Side-chain swaps in a minibinder against a TerB family protein

The surface covered by the binder was a mostly helical, hydrophobic patch, bordered by acidic side chains on one side and by basic and aromatic ones on another. It belonged to a TerB family tellurite resistance protein from Flavobacteriaceae. All structures and effects on binding described here were computed, not measured in a laboratory.

Target sequence: MKNKLAKWSKSELKIYILLLSAKIDQEQSEAEINLIKSKTDPETFDKLYNEFCCDEEDDCFEKIEDAINHHEYTPTELNKLKQEILEVFLSDKNFSPKERYLERVFDNILY

Starting binder, 63 residues: MRRRPTRRERRLALELLVAILRMDDEDFDEWAAGQEDLPDPRTWTEAQLIRMLDGYARIMRRR

Here is the predicted structure of the unmutated complex.
Amino acid sequence: MKNKLAKWSKSELKIYILLLSAKIDQEQSEAEINLIKSKTDPETFDKLYNEFCCDEEDDCFEKIEDAINHHEYTPTELNKLKQEILEVFLSDKNFSPKERYLERVFDNILY
Amino acid sequence: MRRRPTRRERRLALELLVAILRMDDEDFDEWAAGQEDLPDPRTWTEAQLIRMLDGYARIMRRR
């Protein structure tokens, strides 16, 4: 039986990735956090936020890699996930070449 | 043809994600201008990802 660290649902993996992205961007964006909260229920958000706050960057990478290995995403699921991630980064409604590049990186990671 | 990323390729892509998020707009524009035109991100190889990360390291040395 594999390590239980990789038991996240697809929805939970999404929230964790969004939290990592928001932290690394280093903007104290209550708007970004509130948007992430709106994508899931309060219980799930609190669970992942508390776990994320204790994780170091290498821990985050290992957990994301493990969770991806547990799931197979359909093309429709990948597109929906990318759209939700971009919604967080495009909240100001301006074109951003950076955010388009992030979408391409997510295409590679989430394959 | 598209193939599944290796574990190392996926790790490098996560590192690239972090690098892009850390760059401000000016650094990102300079970094992006130096990048190869790679049409399908699902086919990115380890060597391509390392070159992207090397570009980031060069930008950071100026800071």

The binder's first helix lay across target Ile24, Phe61, Leu102, Val105, Phe106 and Ile109, while later segments met the target from Pro97 to Tyr111. Each mutant was made from, and compared with, the best design so far, called the incumbent.

R11W+L16V changed the first helix, where Arg11 formed salt bridges with target Asp58 and Glu65 and Leu16 rested on target Val105. Predicted affinity fell. Trp11 lay against target Asp58, Phe61 and Glu62, and Val16 hardly reached Val105. Either the lost charge pairs or the shorter side chain could have been responsible.

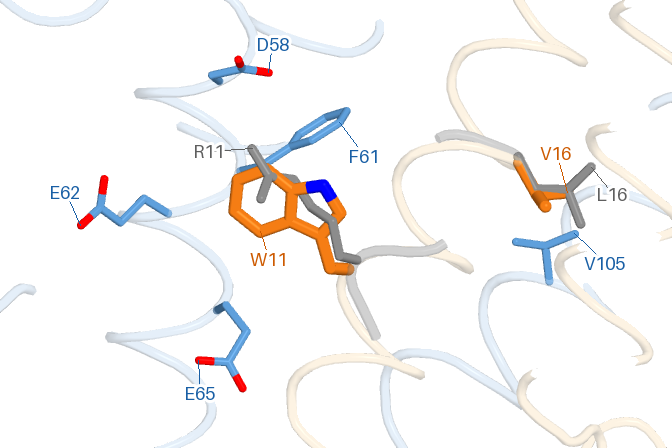
R11W+L16V beside target Asp58, Phe61, Glu62, Glu65 and Val105, with old side chains gray, new ones orange and target residues blue. The close-ups each come from a single predicted structure, whose polar contacts are dashed; only those that persist from model to model count as bonds in the text.

D24S+R58E altered a loop residue and a fourth-helix residue, neither in steady contact with the target. The mutant scored about level with the incumbent and was not kept. Ser24 only grazed target Lys98 and Glu58 made no lasting contact, suggesting that both positions were peripheral.

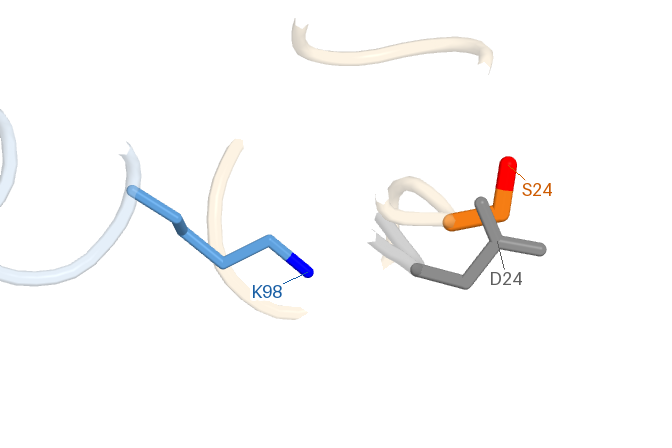
D24S beside target Lys98.

L17R replaced a first-helix leucine that nestled against target Phe106 and Ile109. Predicted affinity fell sharply. The binder could no longer be placed reliably, probably because burying a charge among hydrophobic side chains is costly.

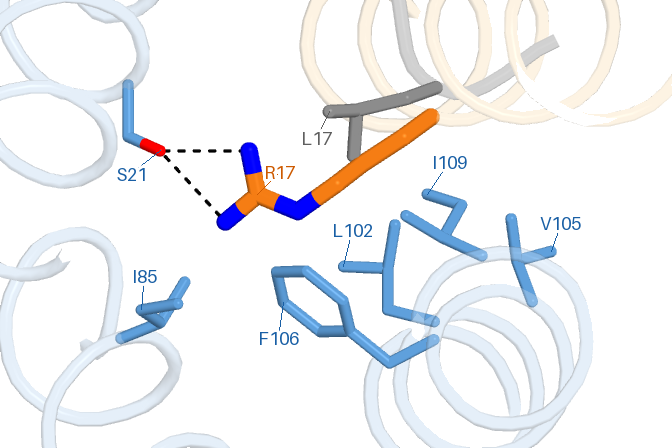
L17R among target Ser21, Ile85, Leu102, Val105, Phe106 and Ile109.

In L21H+L38R, the first-helix Leu21 had touched target Ser21, Ile24, Phe89 and Leu102, while the third-helix Leu38 had bonded through its backbone to target Arg104. The modelled interface deteriorated. Arg38 preserved that hydrogen bond, and His21 gained one to target Asp25 but left Ser21 and Leu102. The polar contact may have been poor compensation for leucine's fit, although neither swap was tested alone.

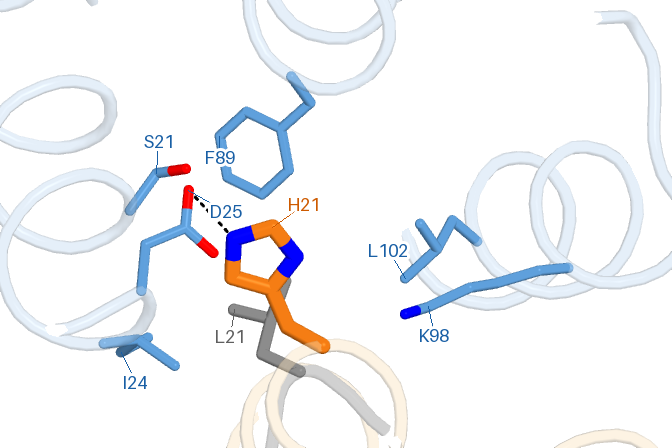
L21H among target Ser21, Ile24, Asp25, Phe89, Lys98 and Leu102.

A13K+F28D exchanged a first-helix alanine next to target Ile109 and a second-helix phenylalanine lying on target Pro97, Lys98 and Tyr101. This mutant scored far below the incumbent. No dependable binding arrangement emerged, and either new charge could have disrupted a nonpolar contact.

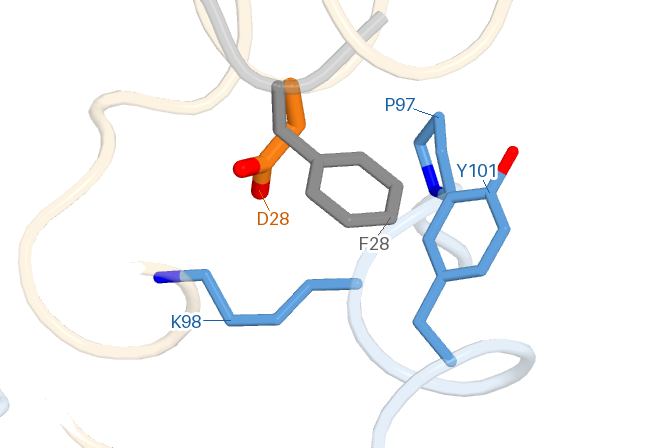
F28D beside target Pro97, Lys98 and Tyr101.

R11W, on its own, replaced the arginine paired with target Asp58 and Glu65. Predicted affinity was essentially unchanged. The tryptophan again covered target Asp58, Phe61 and Glu62, perhaps offsetting the lost salt bridges. This pointed to L16V as the likelier cause of the earlier decline.

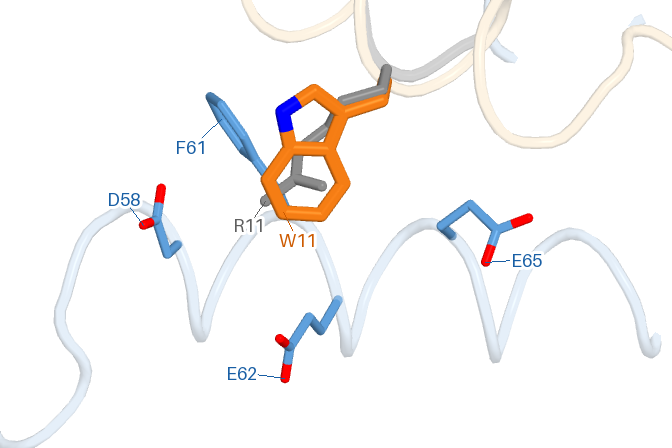
R11W beside target Asp58, Phe61, Glu62 and Glu65.

P5R changed a proline in the binder's opening loop that leaned on target Tyr111. The modelled interface improved, and the mutant became the incumbent. Arg5 lay along target Asn108 and hydrogen-bonded to its backbone, while binder Arg2 left Tyr111. Arginine's reach and hydrogen-bond donors, which proline lacks, plausibly suited the end of this target helix.

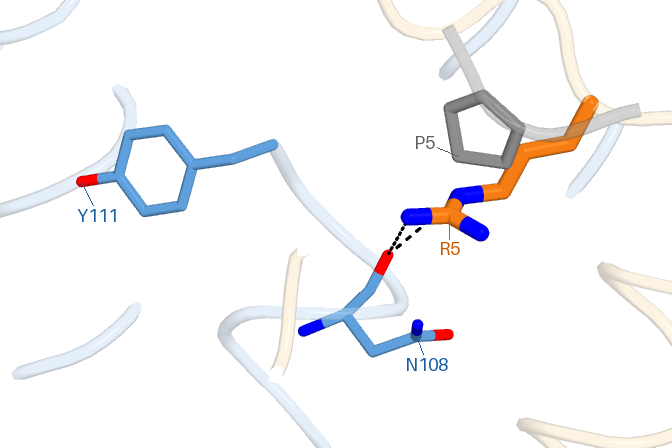
P5R beside target Asn108 and Tyr111.

R5D+M52E replaced that arginine at target Asn108, along with a fourth-helix methionine that brushed target Tyr101. A large fall in predicted affinity followed. Neither acidic residue held a contact, and binder Arg42 lost target Tyr111. Aspartate's inability to donate the hydrogen bond offered one explanation, but Glu52 may also have contributed.

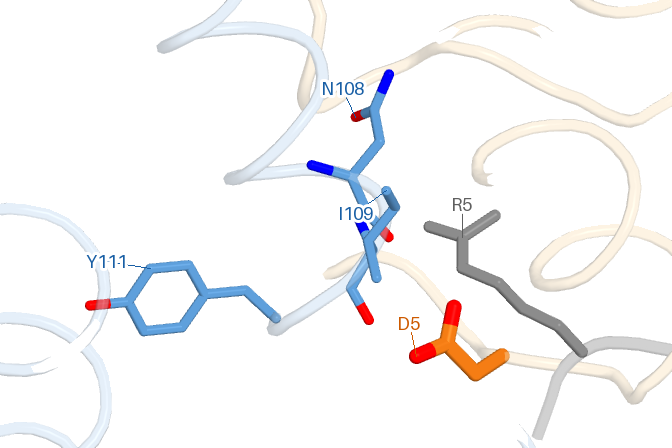
R5D beside target Asn108, Ile109 and Tyr111.

A13F enlarged the first-helix alanine adjoining target Ile109. It scored about the same as the incumbent and was set aside. Phe13 reached target Val105, Asn108 and Ile109, but binder Arg5 lost its bond to the Asn108 backbone and binder Trp44 left Val105. Gains and losses around the ring appeared to cancel.

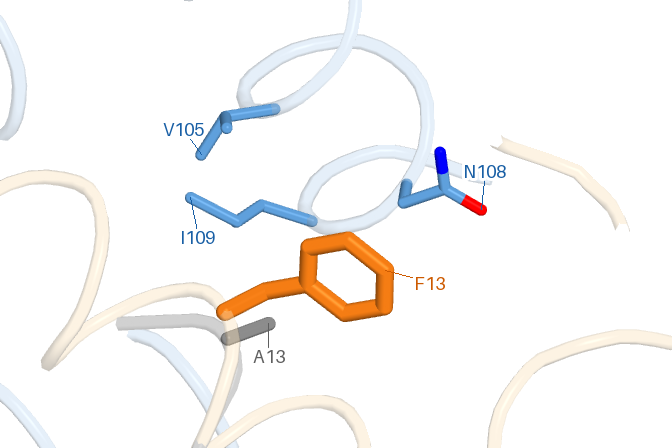
A13F beside target Val105, Asn108 and Ile109.

P41N+T43F altered the loop after the third helix. Pro41 had touched target Arg104 and Asp107 and bonded through its backbone to Asn108, whereas Thr43 had no regular partner. Predicted affinity rose substantially, making this the new incumbent. Phe43 settled on target Asp107 and Tyr111, the Asn41 backbone bonded to target Arg104, and binder Arg5 traded its bond to the Asn108 backbone for a main-chain bond with Tyr111. Aromatic packing and a loop freed from proline's constraint may both have helped, but their effects were not separated.

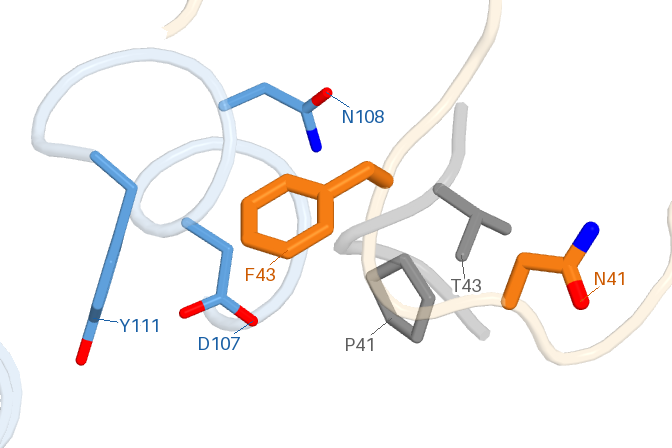
P41N+T43F beside target Asp107, Asn108 and Tyr111, with the old binder superimposed on the new pose.

R2K+E15R involved the opening-loop Arg2, which touched target Tyr111 in this incumbent, and the first-helix Glu15, which skimmed target Phe61. Predicted affinity held steady, and the incumbent stayed. Lys2 made no stable contact, while Arg15 lay more fully on Phe61. These effects were presumably small or offsetting.

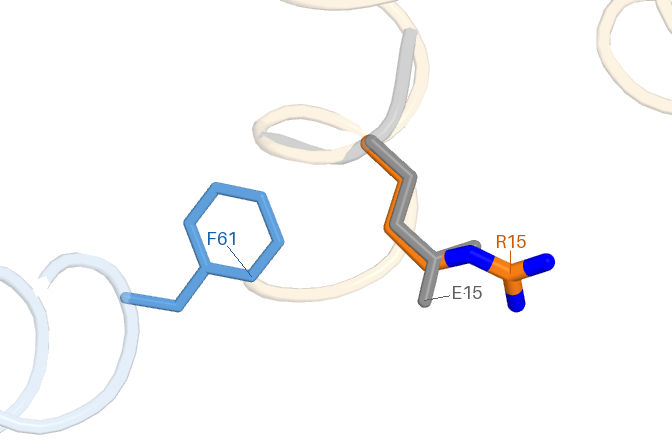
E15R beside target Phe61.

L14Y+L21W put aromatic rings into the first helix. Leu14 had contacted target Phe61, Ile64, Glu65 and Ile109, and Leu21 had met target Ser21, Ile24, Phe89 and Leu102. The mutant scored below the incumbent. Tyr14 kept Phe61 but exchanged its other partners for target Leu20 and the Glu57 backbone, Trp21 lost Ser21, and binder Arg11 parted from Glu65. One or both rings may have been too bulky for the original fit.

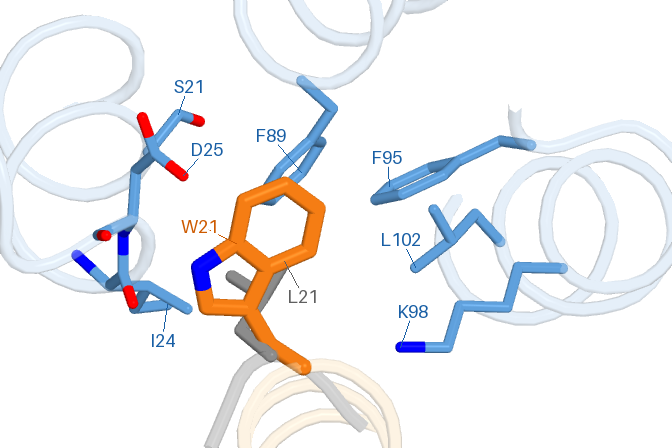
L21W among target Ser21, Ile24, Asp25, Phe89, Phe95, Lys98 and Leu102.

L17W+M23Y changed the leucine now seated on target Val105, Phe106 and Ile109, and a loop methionine whose backbone bonded to target Lys98. The modelled interface deteriorated severely. Tyr23 retained the bond, while Trp17 left Val105 and extended to target Ile17, Leu20 and Ser21. The contacts alone did not explain so large a loss. Crowding at position 17 was plausible, though Tyr23 could not be excluded.

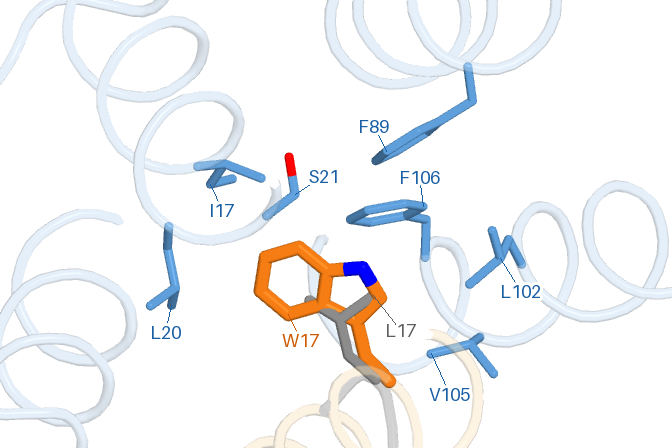
L17W among target Ile17, Leu20, Ser21, Phe89, Leu102, Val105 and Phe106.

I20V shortened a first-helix residue that touched target Lys98 and Leu102 and bonded to Lys98 through its backbone. There was little change in predicted affinity, and the swap was not adopted. Val20 kept all these contacts, so isoleucine's extra carbon seemed dispensable.

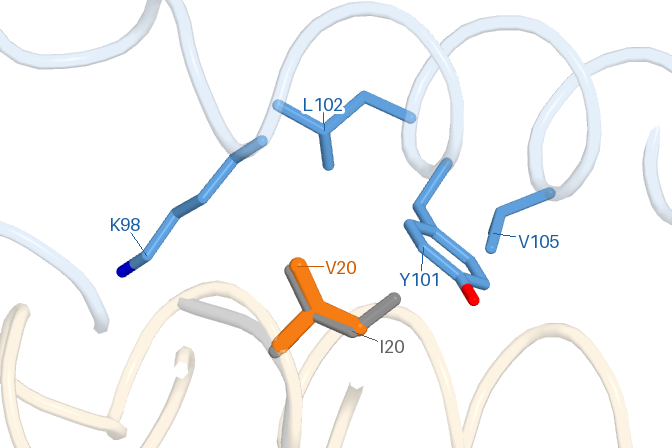
I20V beside target Lys98, Tyr101, Leu102 and Val105.

R22T replaced the arginine ending the first helix, which lay on target Ile24 and formed a salt bridge with target Glu57. The mutant scored on a par with the incumbent, which was retained. Thr22 lost the bridge and scarcely met Ile24, suggesting that this charge pair added little.

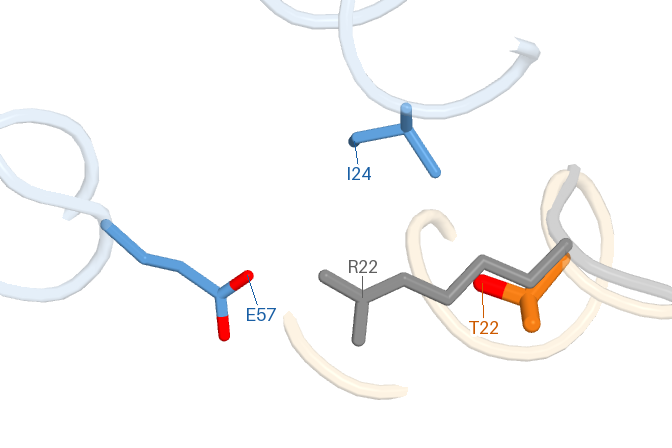
R22T beside target Ile24 and Glu57.

V18A+P39L changed a first-helix valine touching target Ile24, Glu57 and Phe61, and a third-helix proline with no consistent contact. It scored above the incumbent and took its place. Ala18 retained only Ile24, while Leu39 lay against target Arg100 and Tyr101 and bonded through its backbone to target Arg104. The new leucine contacts offered a likely reason, but a benefit from the smaller alanine remained possible.

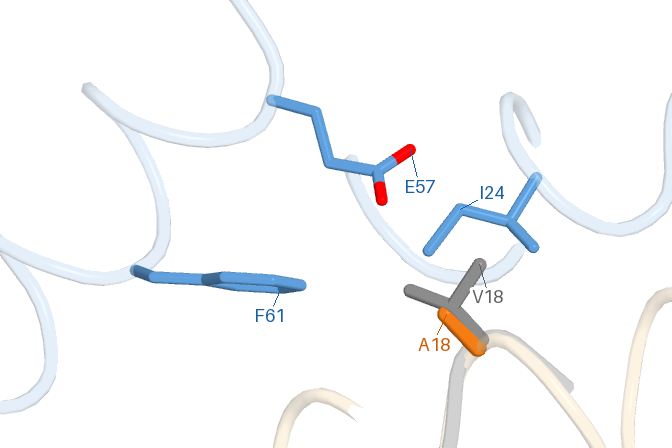
V18A beside target Ile24, Glu57 and Phe61.

The best design overall carried P5R+V18A+P39L+P41N+T43F. It scored far above the starting binder, and its interface was predicted with confidence.

Final sequence: MRRRRTRRERRLALELLAAILRMDDEDFDEWAAGQEDLLDNRFWTEAQLIRMLDGYARIMRRR

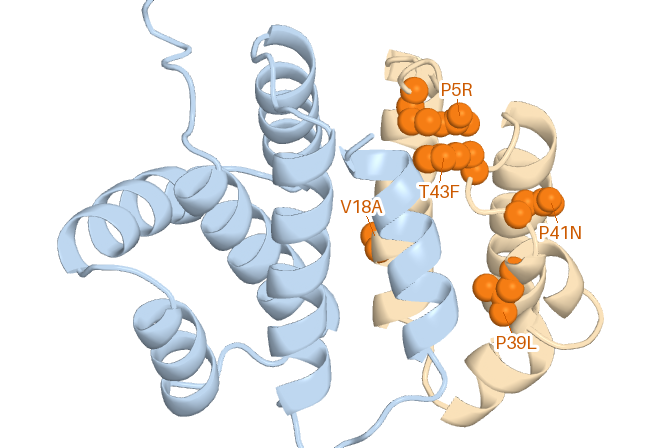
The final complex, with the target pale blue, the binder pale orange and side chains that differ from the start shown as orange spheres.

For this target, the predictions favored a helix presenting leucines at binder positions 14, 16, 17 and 21 to the hydrophobic patch, supported by Phe28 and Trp31 on target Tyr101. The predicted gains came with new contacts around that core: arginine at position 5 near target Asn108 and Tyr111, phenylalanine at 43 on target Asp107 and Tyr111 (introduced with Asn41), and leucine at 39 on target Arg100 and Tyr101 (introduced with Ala18). Only the arginine's benefit was isolated.

The predictions tolerated Trp11, Phe13, Val20 and Thr22 in the binder, so the salt bridges from position 11 or 22 appeared individually expendable. They most clearly disfavored arginine at position 17. On the less certain evidence of paired swaps, they also argued against large aromatics at 14, 17 or 21, histidine at 21, a shorter side chain at 16, charges at 13 or 28, and acidic residues at 5 or 52.